A binder at this site has to cover aliphatic and aromatic side chains while accommodating the charged groups among them and the exposed backbone of a glycine-rich loop. The target is an ABM domain-containing protein from Actinomycetota, possibly a single domain of it, and the binder is a 125-residue nanobody. All structures and binding effects described here were predicted by a model, and experiments might show otherwise.

Target sequence: MLIVAGHLTVAATQREAYLAGCERVVEQARRMPGCLDFAISADRVDPQRINVFERWRSRTELEAFRGDGPDDAASGALLGAAVAEYDVAAERSLTGADLE

Starting nanobody: QVQLQESGGGLVQPGSSLRLSCAASGFSLNSYALHWVRQAPGKGPEWVSIIIIELYYINYATSVKGRFSISRDNPSKTLYLQMNSLRPEDSAVYYCARSSADADDFKNLDNLDYRGQGTQVTVSS

Predicted starting complex, target first:
């Protein structure tokens, strides 16, 4: 199990256009069998910040998704990025058993 | 060792299409920002396009938006530039290049750490 998490920095005036360009990749990722969570979201405090969170069942499934590549995004320039992968050693549910 | 090798350039008429390829070796495509850059005779280099695979990010220079498309194939470690509706002003040597994914300004060509030898694209009637 892997987590990919961190943030992107864009010009505040370009953030909504950037996020609109991400909608297709979020939809595609969430349809992948190994995608457990996938979000690219506006930060509510910093108008230049975009939060990234992904959780994947295996590296093989993540790499299969990344192999297709994203479509063109008509968004503004990416000013910075701080995103990393984390290998999950252990997991403990804080909300109880599986929902449903 | 890091190597980048461009191919697919040629002489074409205005309105034509070309697909450039860049074969990469010695690094993971996922770990870097990947670029196309071009340089016309007597001009400085011009940033054309970027892909950052792990950030799902693609962008283009205003002069090529809607006509050019960057893509890649992970198994073959190959970066592509599909160039449609070519114009005489697109004539240049095209280079693929990489930079750190942590760079402050991805359009700043001083952040490029490796580039290939280039492939010539000539658009003339």
């Amino acid at each position: 199990m892997l987590i990919v998490a961190g943030h992107l920095t864009v010009a505040a005036t370009q953030r909504e256009a950037y996020l609109a360009g991400c909608e297709r990749v979020v939809e595609q990722a969430r349809r992948m069998p190994g995608c457990l969570d996938f979000a690219i979201s506006a930060d509510r405090v910093d108008p230049q910040r975009i939060n990234v969170f992904e959780r994947w069942r295996s590296r093989t499934e993540l790499e299969a998704f990344r192999g297709d590549g994203p479509d063109d995004a008509a968004s503004g320039a990416l000013l910075g990025a701080a995103v990393a992968e984390y290998d999950v050693a252990a997991e403990r549910s804080l909300t109880g058993a599986d929902l449903e | 060792q890091v190597q980048l090798q461009e191919s697919g350039g040629g002489l074409v008429q205005p309105g034509s299409s070309l697909r450039l390829s860049c074969a990469a070796s010695g690094f993971s495509l996922n770990s870097y920002a990947l670029h196309w850059v071009r340089q016309a005779p007597g001009k400085g280099p011009e940033w054309v396009s970027i892909i950052i695979i792990e950030l799902y990010y693609i962008n283009y220079a205003t002069s090529v938006k809607g006509r050019f498309s960057i893509s890649r194939d992970n198994p073959s470690k190959t970066l592509y530039l599909q160039m449609n509706s070519l114009r005489p002003e697109d004539s240049a040597v095209y280079y693929c290049a990489r930079s750190s994914a942590d760079a402050d300004d991805f359009k700043n060509l001083d952040n490029l750490d490796y580039r290939g030898q280039g492939t010539q694209v000539t658009v003339s009637s």

Residues are numbered sequentially along each chain, without an antibody numbering scheme, and every mutation was in the binder.

In the starting model, most contacts came from the binder's CDR2 loop. Its Ile53 and Glu54 lay against target Arg66, Leu55 against target Leu8 and Val83, and Ile58 against target Asp71 and Asp72, while its Tyr56 and Tyr57 met largely nonpolar side chains. From CDR3, Phe106 reached target Leu78. This design served as the first running best.

## Variant 1: position 52

Mutation of isoleucine 52 to tryptophan was disfavored by the calculation. This CDR2 isoleucine had only grazed target Leu78, and with tryptophan the nanobody could not be placed reliably. There may have been too little room for an indole ring.

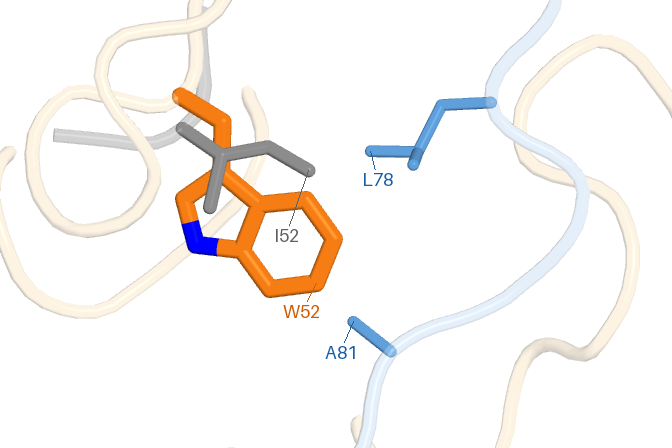
Isoleucine 52 to tryptophan near target Leu78 and Ala81, with the old side chain in gray, the new one in orange and target residues in blue. Dashes in these pictures mark polar contacts in a single prediction; the text goes by what most predictions agree on, which may be fewer bonds.

## Variant 2: position 56

Tyrosine 56 to arginine scored far below the running best. The tyrosine had nestled against target Val25, Phe38 and Phe65 and hydrogen-bonded to target Glu54. Arginine gave no dependable binding geometry. Although it could in principle pair with the glutamate, its charge probably suited the hydrophobic surroundings poorly.

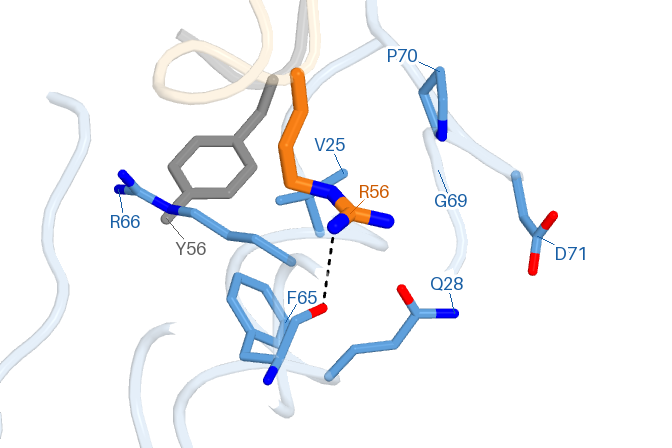
Tyrosine 56 to arginine, with target Val25, Phe65 and Arg66 among the residues shown.

## Variant 3: positions 56 and 57

Predicted affinity was much lower with tyrosine 56 to proline and tyrosine 57 to phenylalanine. Binder Tyr57 had rested on target Tyr18 and Leu78 and hydrogen-bonded to the backbone of target Gly76 and Leu78. The variant lacked both its hydroxyl and the neighboring aromatic ring, and proline may also have distorted CDR2. Its placement was uncertain, and these effects could not be separated.

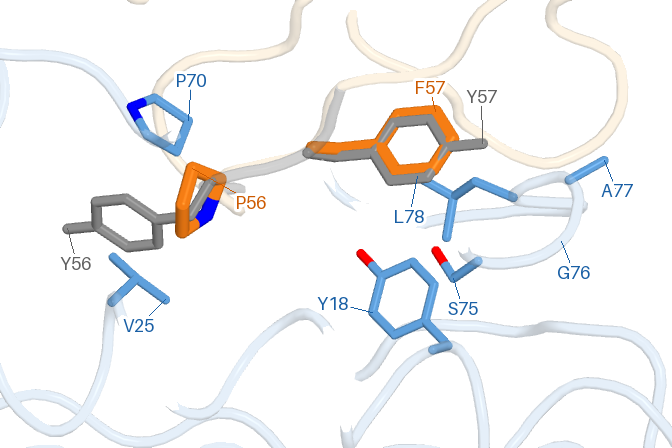
Tyrosine 56 to proline and tyrosine 57 to phenylalanine, laid onto the earlier design's pose beside target Tyr18, Val25 and Leu78.

## Variant 4: positions 56 and 58

Tyrosine 56 to tryptophan, combined with isoleucine 58 to valine, was strongly disfavored. No trustworthy complex emerged. Tryptophan is aromatic but bulkier than tyrosine and has no hydroxyl to offer target Glu54, while valine shortened the side chain that had met target Asp71 and Asp72. Either change could have contributed.

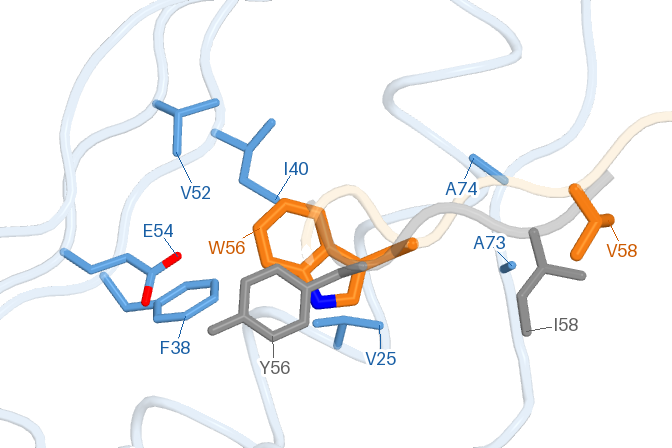
Tyrosine 56 to tryptophan and isoleucine 58 to valine, with target Val25, Phe38, Glu54 and Ala73.

## Variant 5: positions 53 and 59

The pairing of isoleucine 53 to serine with asparagine 59 to leucine was predicted to be very harmful. Binder Ile53 had leaned on target Arg66, whereas Asn59 had only skirted target Ser75, Gly76 and Ala77. Removing nonpolar contact with the arginine or putting leucine beside polar backbone might have been costly, but the new model was too uncertain to tell.

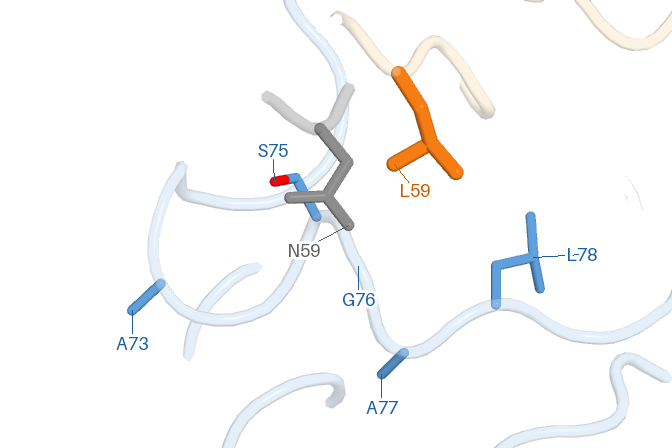
Asparagine 59 to leucine beside target Ser75, Gly76 and Ala77.

## Variant 6: positions 102 and 104

Aspartate 102 to glutamate with aspartate 104 to asparagine left predicted affinity essentially unchanged, and the pair was not kept. Both CDR3 positions stayed peripheral: residue 102 still brushed target Ala81, and residue 104 brushed target Gly80 as well as Leu79. Binder Ile53 lost its contact with target Arg66 at no evident net cost.

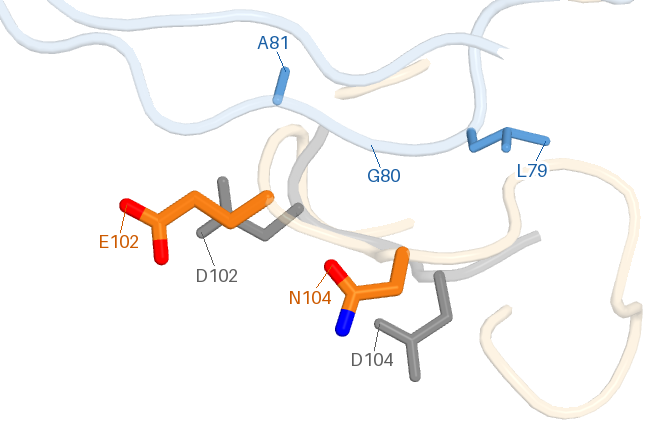
Aspartate 102 to glutamate and aspartate 104 to asparagine, with target Leu79, Gly80 and Ala81.

## Variant 7: positions 56 and 57

With tyrosine 56 to phenylalanine and tyrosine 57 to isoleucine, the design scored far below the running best. Both replacements were hydrophobic, but neither side chain could hydrogen-bond to target Glu54 or to the target loop. The model found no convincing arrangement, suggesting that nonpolar character alone was insufficient here.

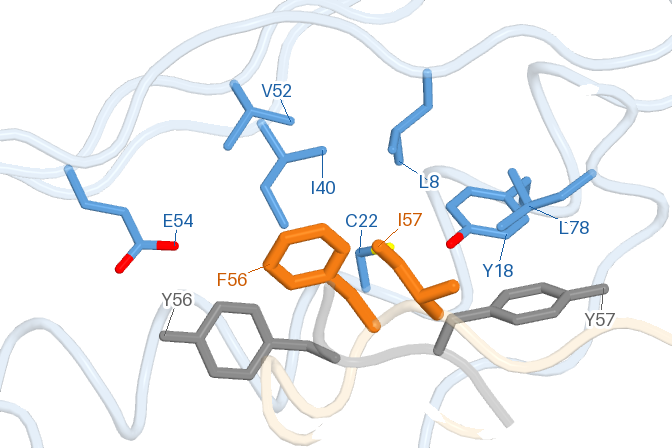
Tyrosine 56 to phenylalanine and tyrosine 57 to isoleucine, with target Tyr18, Glu54 and Leu78.

## Variant 8: positions 57 and 58

Tyrosine 57 to threonine together with isoleucine 58 to threonine lowered predicted affinity sharply. The original residues had covered target Tyr18, Leu78, Asp71 and Asp72 between them. Smaller, more polar threonines probably could not span that surface, although their own contacts could not be assigned with confidence.

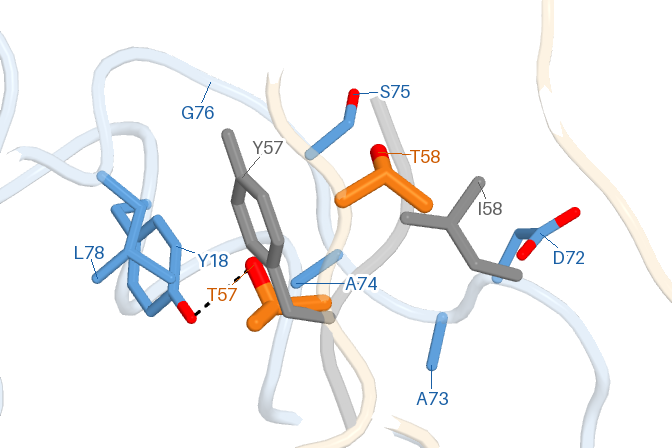
Tyrosine 57 and isoleucine 58 each changed to threonine, with target Tyr18, Asp72 and Leu78.

## Variant 9: position 56

Tyrosine 56 to asparagine was heavily disfavored by the calculation, and the complex was poorly defined. An amide can donate hydrogen bonds, but asparagine was probably too short to reach target Glu54 or to fill the space among target Val25, Phe38 and Phe65.

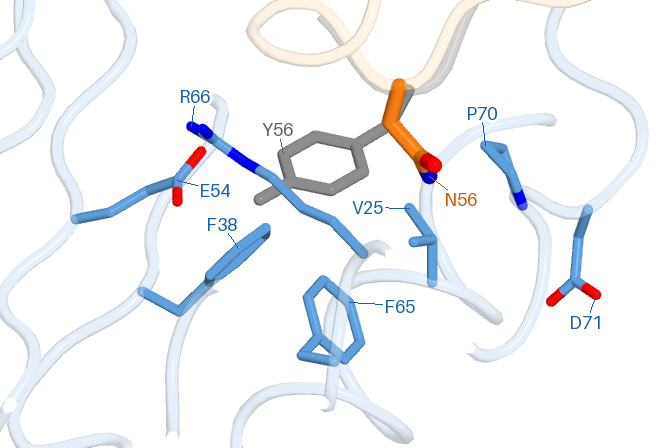
Tyrosine 56 to asparagine, with target Val25, Phe38, Glu54 and Phe65.

## Variant 10: position 56

On its own, tyrosine 56 to phenylalanine scored below the running best. Only the hydroxyl was removed, yet the binding mode became uncertain, which pointed to a role for the hydrogen bond to target Glu54. The penalty was smaller than with arginine or asparagine, so the ring itself probably had value too.

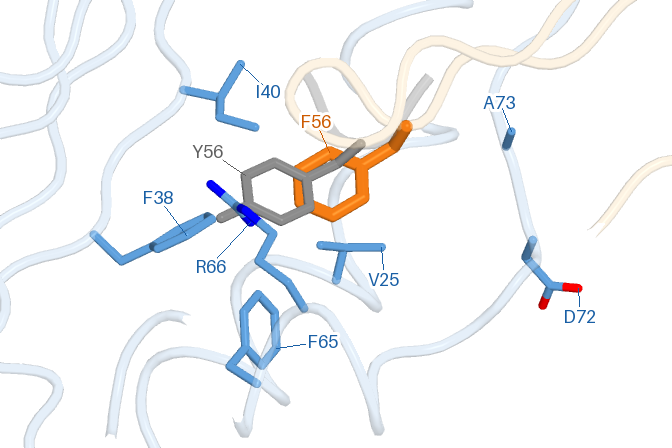
Tyrosine 56 to phenylalanine, with target Val25, Phe38, Phe65 and Arg66.

## Variant 11: position 57

The single mutation of tyrosine 57 to threonine was predicted to be harmful. No reliable placement resulted, presumably because threonine could not both contact target Tyr18 and reach the backbone of target Gly76 and Leu78. The loss was milder than in variant 8, implying that threonine at binder position 58 had added to the damage there.

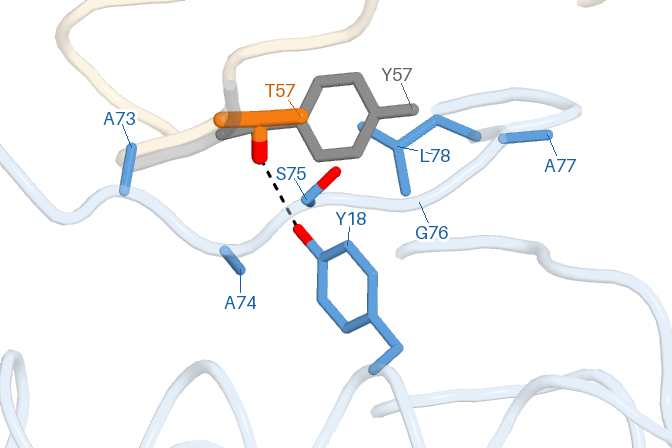
Tyrosine 57 to threonine, with target Tyr18, Gly76 and Leu78.

## Variant 12: position 101

Changing alanine 101 to tryptophan gave a lower predicted affinity. This CDR3 alanine had made only glancing contact with target Ala81, and the variant could not be positioned with confidence. The large ring may have crowded the loop. The starting design remained the running best.

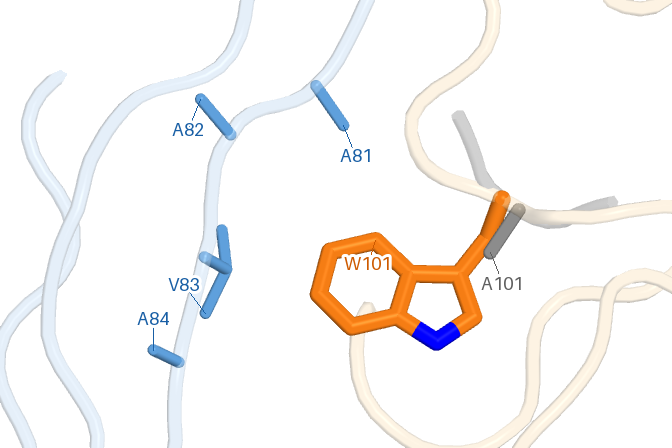
Alanine 101 to tryptophan beside target residues Ala81 through Ala84.

## Variant 13: positions 102 and 107

Aspartate 102 to asparagine with lysine 107 to tyrosine was favored by the calculation and became the running best. Whereas binder Asp102 had merely brushed target Ala81, Asn102 hydrogen-bonded to the backbone of target Val83. Binder Lys107 had made no persistent contact, and Tyr107 lightly touched target Ala77 and Leu78.

Backbone-to-backbone hydrogen bonds also appeared, joining binder Ala103 to target Ala81 and binder Asp105 and Phe106 to target Leu79. Unlike a carboxylate, an amide can donate to a backbone carbonyl, which may have helped CDR3 settle along this strand. Neither mutation was tested alone, so the credit belonged to the pair.

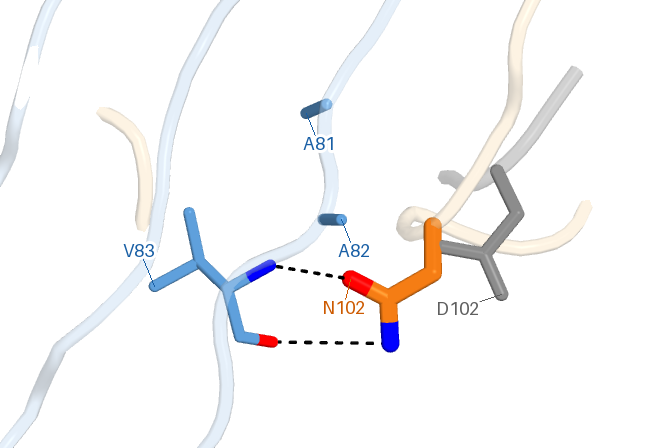
Aspartate 102 to asparagine, with target Ala81, Ala82 and Val83.

## Variant 14: positions 54 and 56

Glutamate 54 to lysine plus tyrosine 56 to valine scored below the new running best. Binder Glu54 had formed a salt bridge with target Arg66, which the like-charged lysine scarcely contacted. Valine lay against target Pro70, giving up the tyrosine's contacts with target Val25, Phe38, Phe65 and Arg66 and its hydrogen bond to target Glu54.

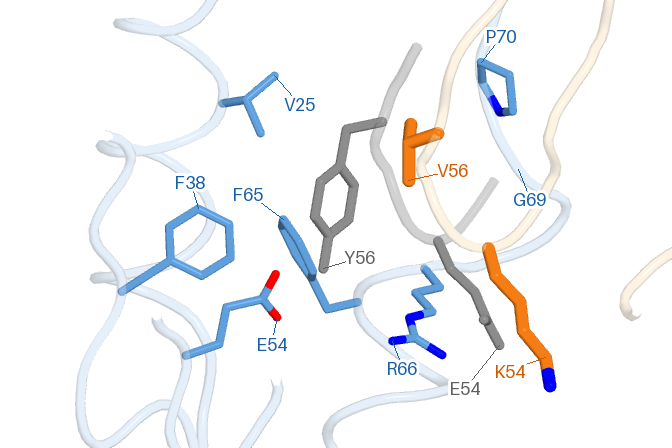
Glutamate 54 to lysine and tyrosine 56 to valine, with target Phe38, Glu54, Arg66 and Pro70.

## Variant 15: positions 54 and 56

Predicted affinity also fell with glutamate 54 to leucine and tyrosine 56 to alanine. Leucine stayed against target Arg66 without the salt bridge, and alanine only grazed target Pro70. Losing the tyrosine was a plausible cause, though it was not isolated. This variant and the previous one still had a defined binding mode, perhaps because CDR3 now supplied a second hold.

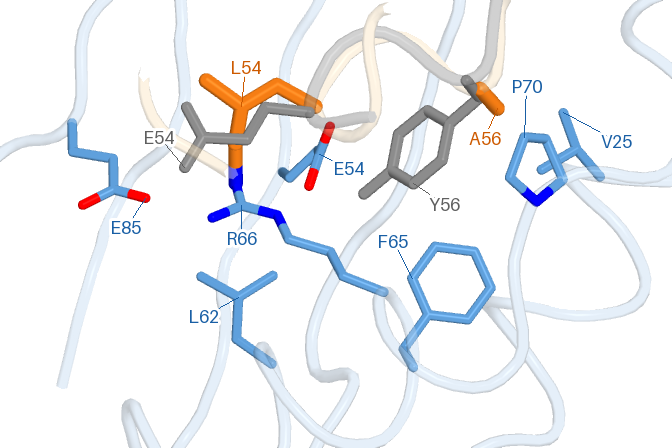
Glutamate 54 to leucine and tyrosine 56 to alanine, with target Phe65, Arg66 and Pro70.

## Variant 16: position 105

Aspartate 105 to asparagine was predicted to be helpful and was carried forward. The residue kept its backbone hydrogen bond with target Leu79, while elsewhere binder Ile58 and Tyr60 gained contact with target Ala73. Removing a negative charge may have suited this acidic target, but the local contacts did not explain the gain.

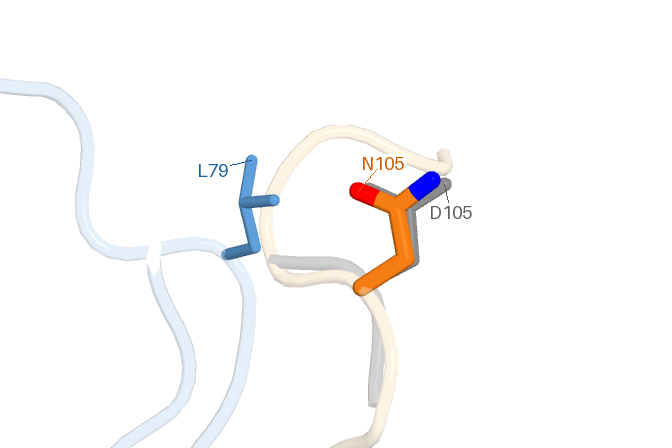
Aspartate 105 to asparagine beside target Leu79.

## Variant 17: position 101

Alanine 101 to isoleucine scored above the running best and replaced it. Like alanine, isoleucine made only marginal contact with target Ala81. Elsewhere, binder Ile53 lost contact with target Arg66, and binder Glu54 lost both its salt bridge to that arginine and its unfavorable proximity to target Glu85. These changes offered no clear explanation. A medium-sized, branched side chain may have steadied CDR3 in a way that tryptophan, tried in the starting design, had not.

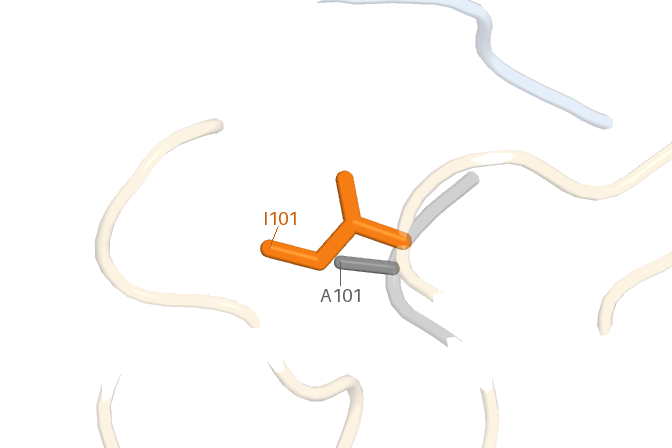
Alanine 101 to isoleucine, with no target residue near enough to be drawn.

## Variant 18: position 107

Tyrosine 107 to valine was disfavored by the calculation and was not retained. The light contact with target Ala77 and Leu78 disappeared, and neighboring binder Phe106 lost both its packing and its backbone hydrogen bond with target Leu79. The tyrosine may therefore have acted indirectly, by holding its neighbor in place.

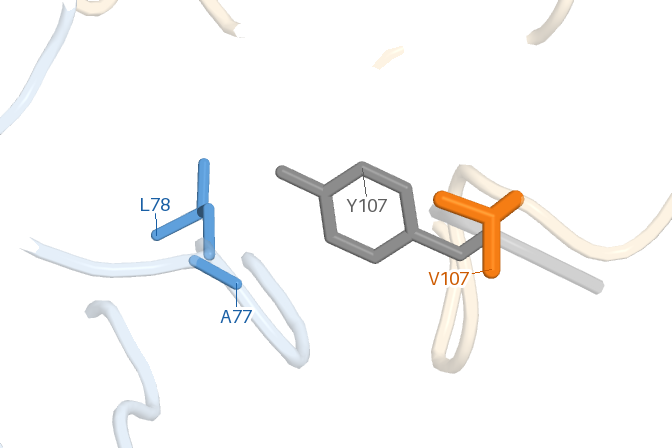
Tyrosine 107 to valine, with target Ala77 and Leu78.

## The final design and the target's preferences

The best design overall was variant 17, which carried alanine 101 to isoleucine, aspartate 102 to asparagine, aspartate 105 to asparagine and lysine 107 to tyrosine. Its predicted affinity was far higher than that of the start, and its interface was modelled with confidence.

Final sequence: QVQLQESGGGLVQPGSSLRLSCAASGFSLNSYALHWVRQAPGKGPEWVSIIIIELYYINYATSVKGRFSISRDNPSKTLYLQMNSLRPEDSAVYYCARSSINADNFYNLDNLDYRGQGTQVTVSS

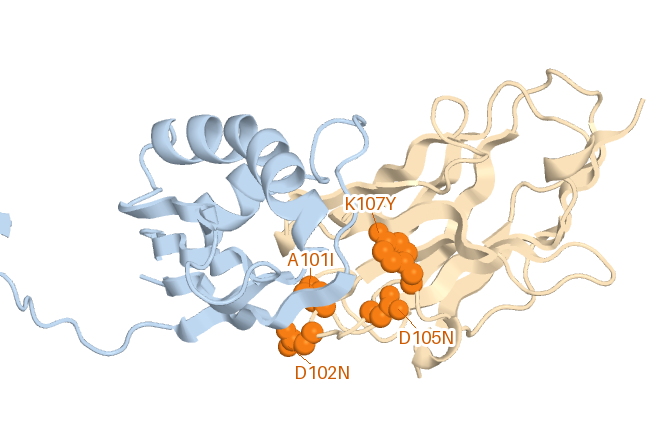
The whole final complex, with the target in pale blue, the binder in pale orange and side chains that differ from the start as orange spheres.

The predictions favored a binder anchored by tyrosines at positions 56 and 57. Tyr56 set its ring among target Val25, Phe38 and Phe65 while hydrogen-bonding to target Glu54, and Tyr57 lay against target Tyr18 and Leu78 while bonding to the loop backbone. Around them, binder Leu55 covered target Leu8 and Val83, and binder Ile53, Ile58 and Tyr60 met target Gly69, Pro70 and Ala74, respectively, although none of these was varied alone. Binder Glu54 stayed against target Arg66 without needing a salt bridge.

In CDR3, the predictions favored backbone pairing with the target strand, binder Ala103 with target Ala81 and binder Phe106 with target Leu79, with Phe106 also covering target Leu78 through Ala81. The preferred loop had isoleucine at 101, asparagine in place of aspartate at 105, and Asn102, bonded to the backbone of target Val83, together with Tyr107. The calculations argued against tryptophan at binder positions 52 or 101, valine at 107, serine at 53 combined with leucine at 59, and every variant that replaced either anchoring tyrosine.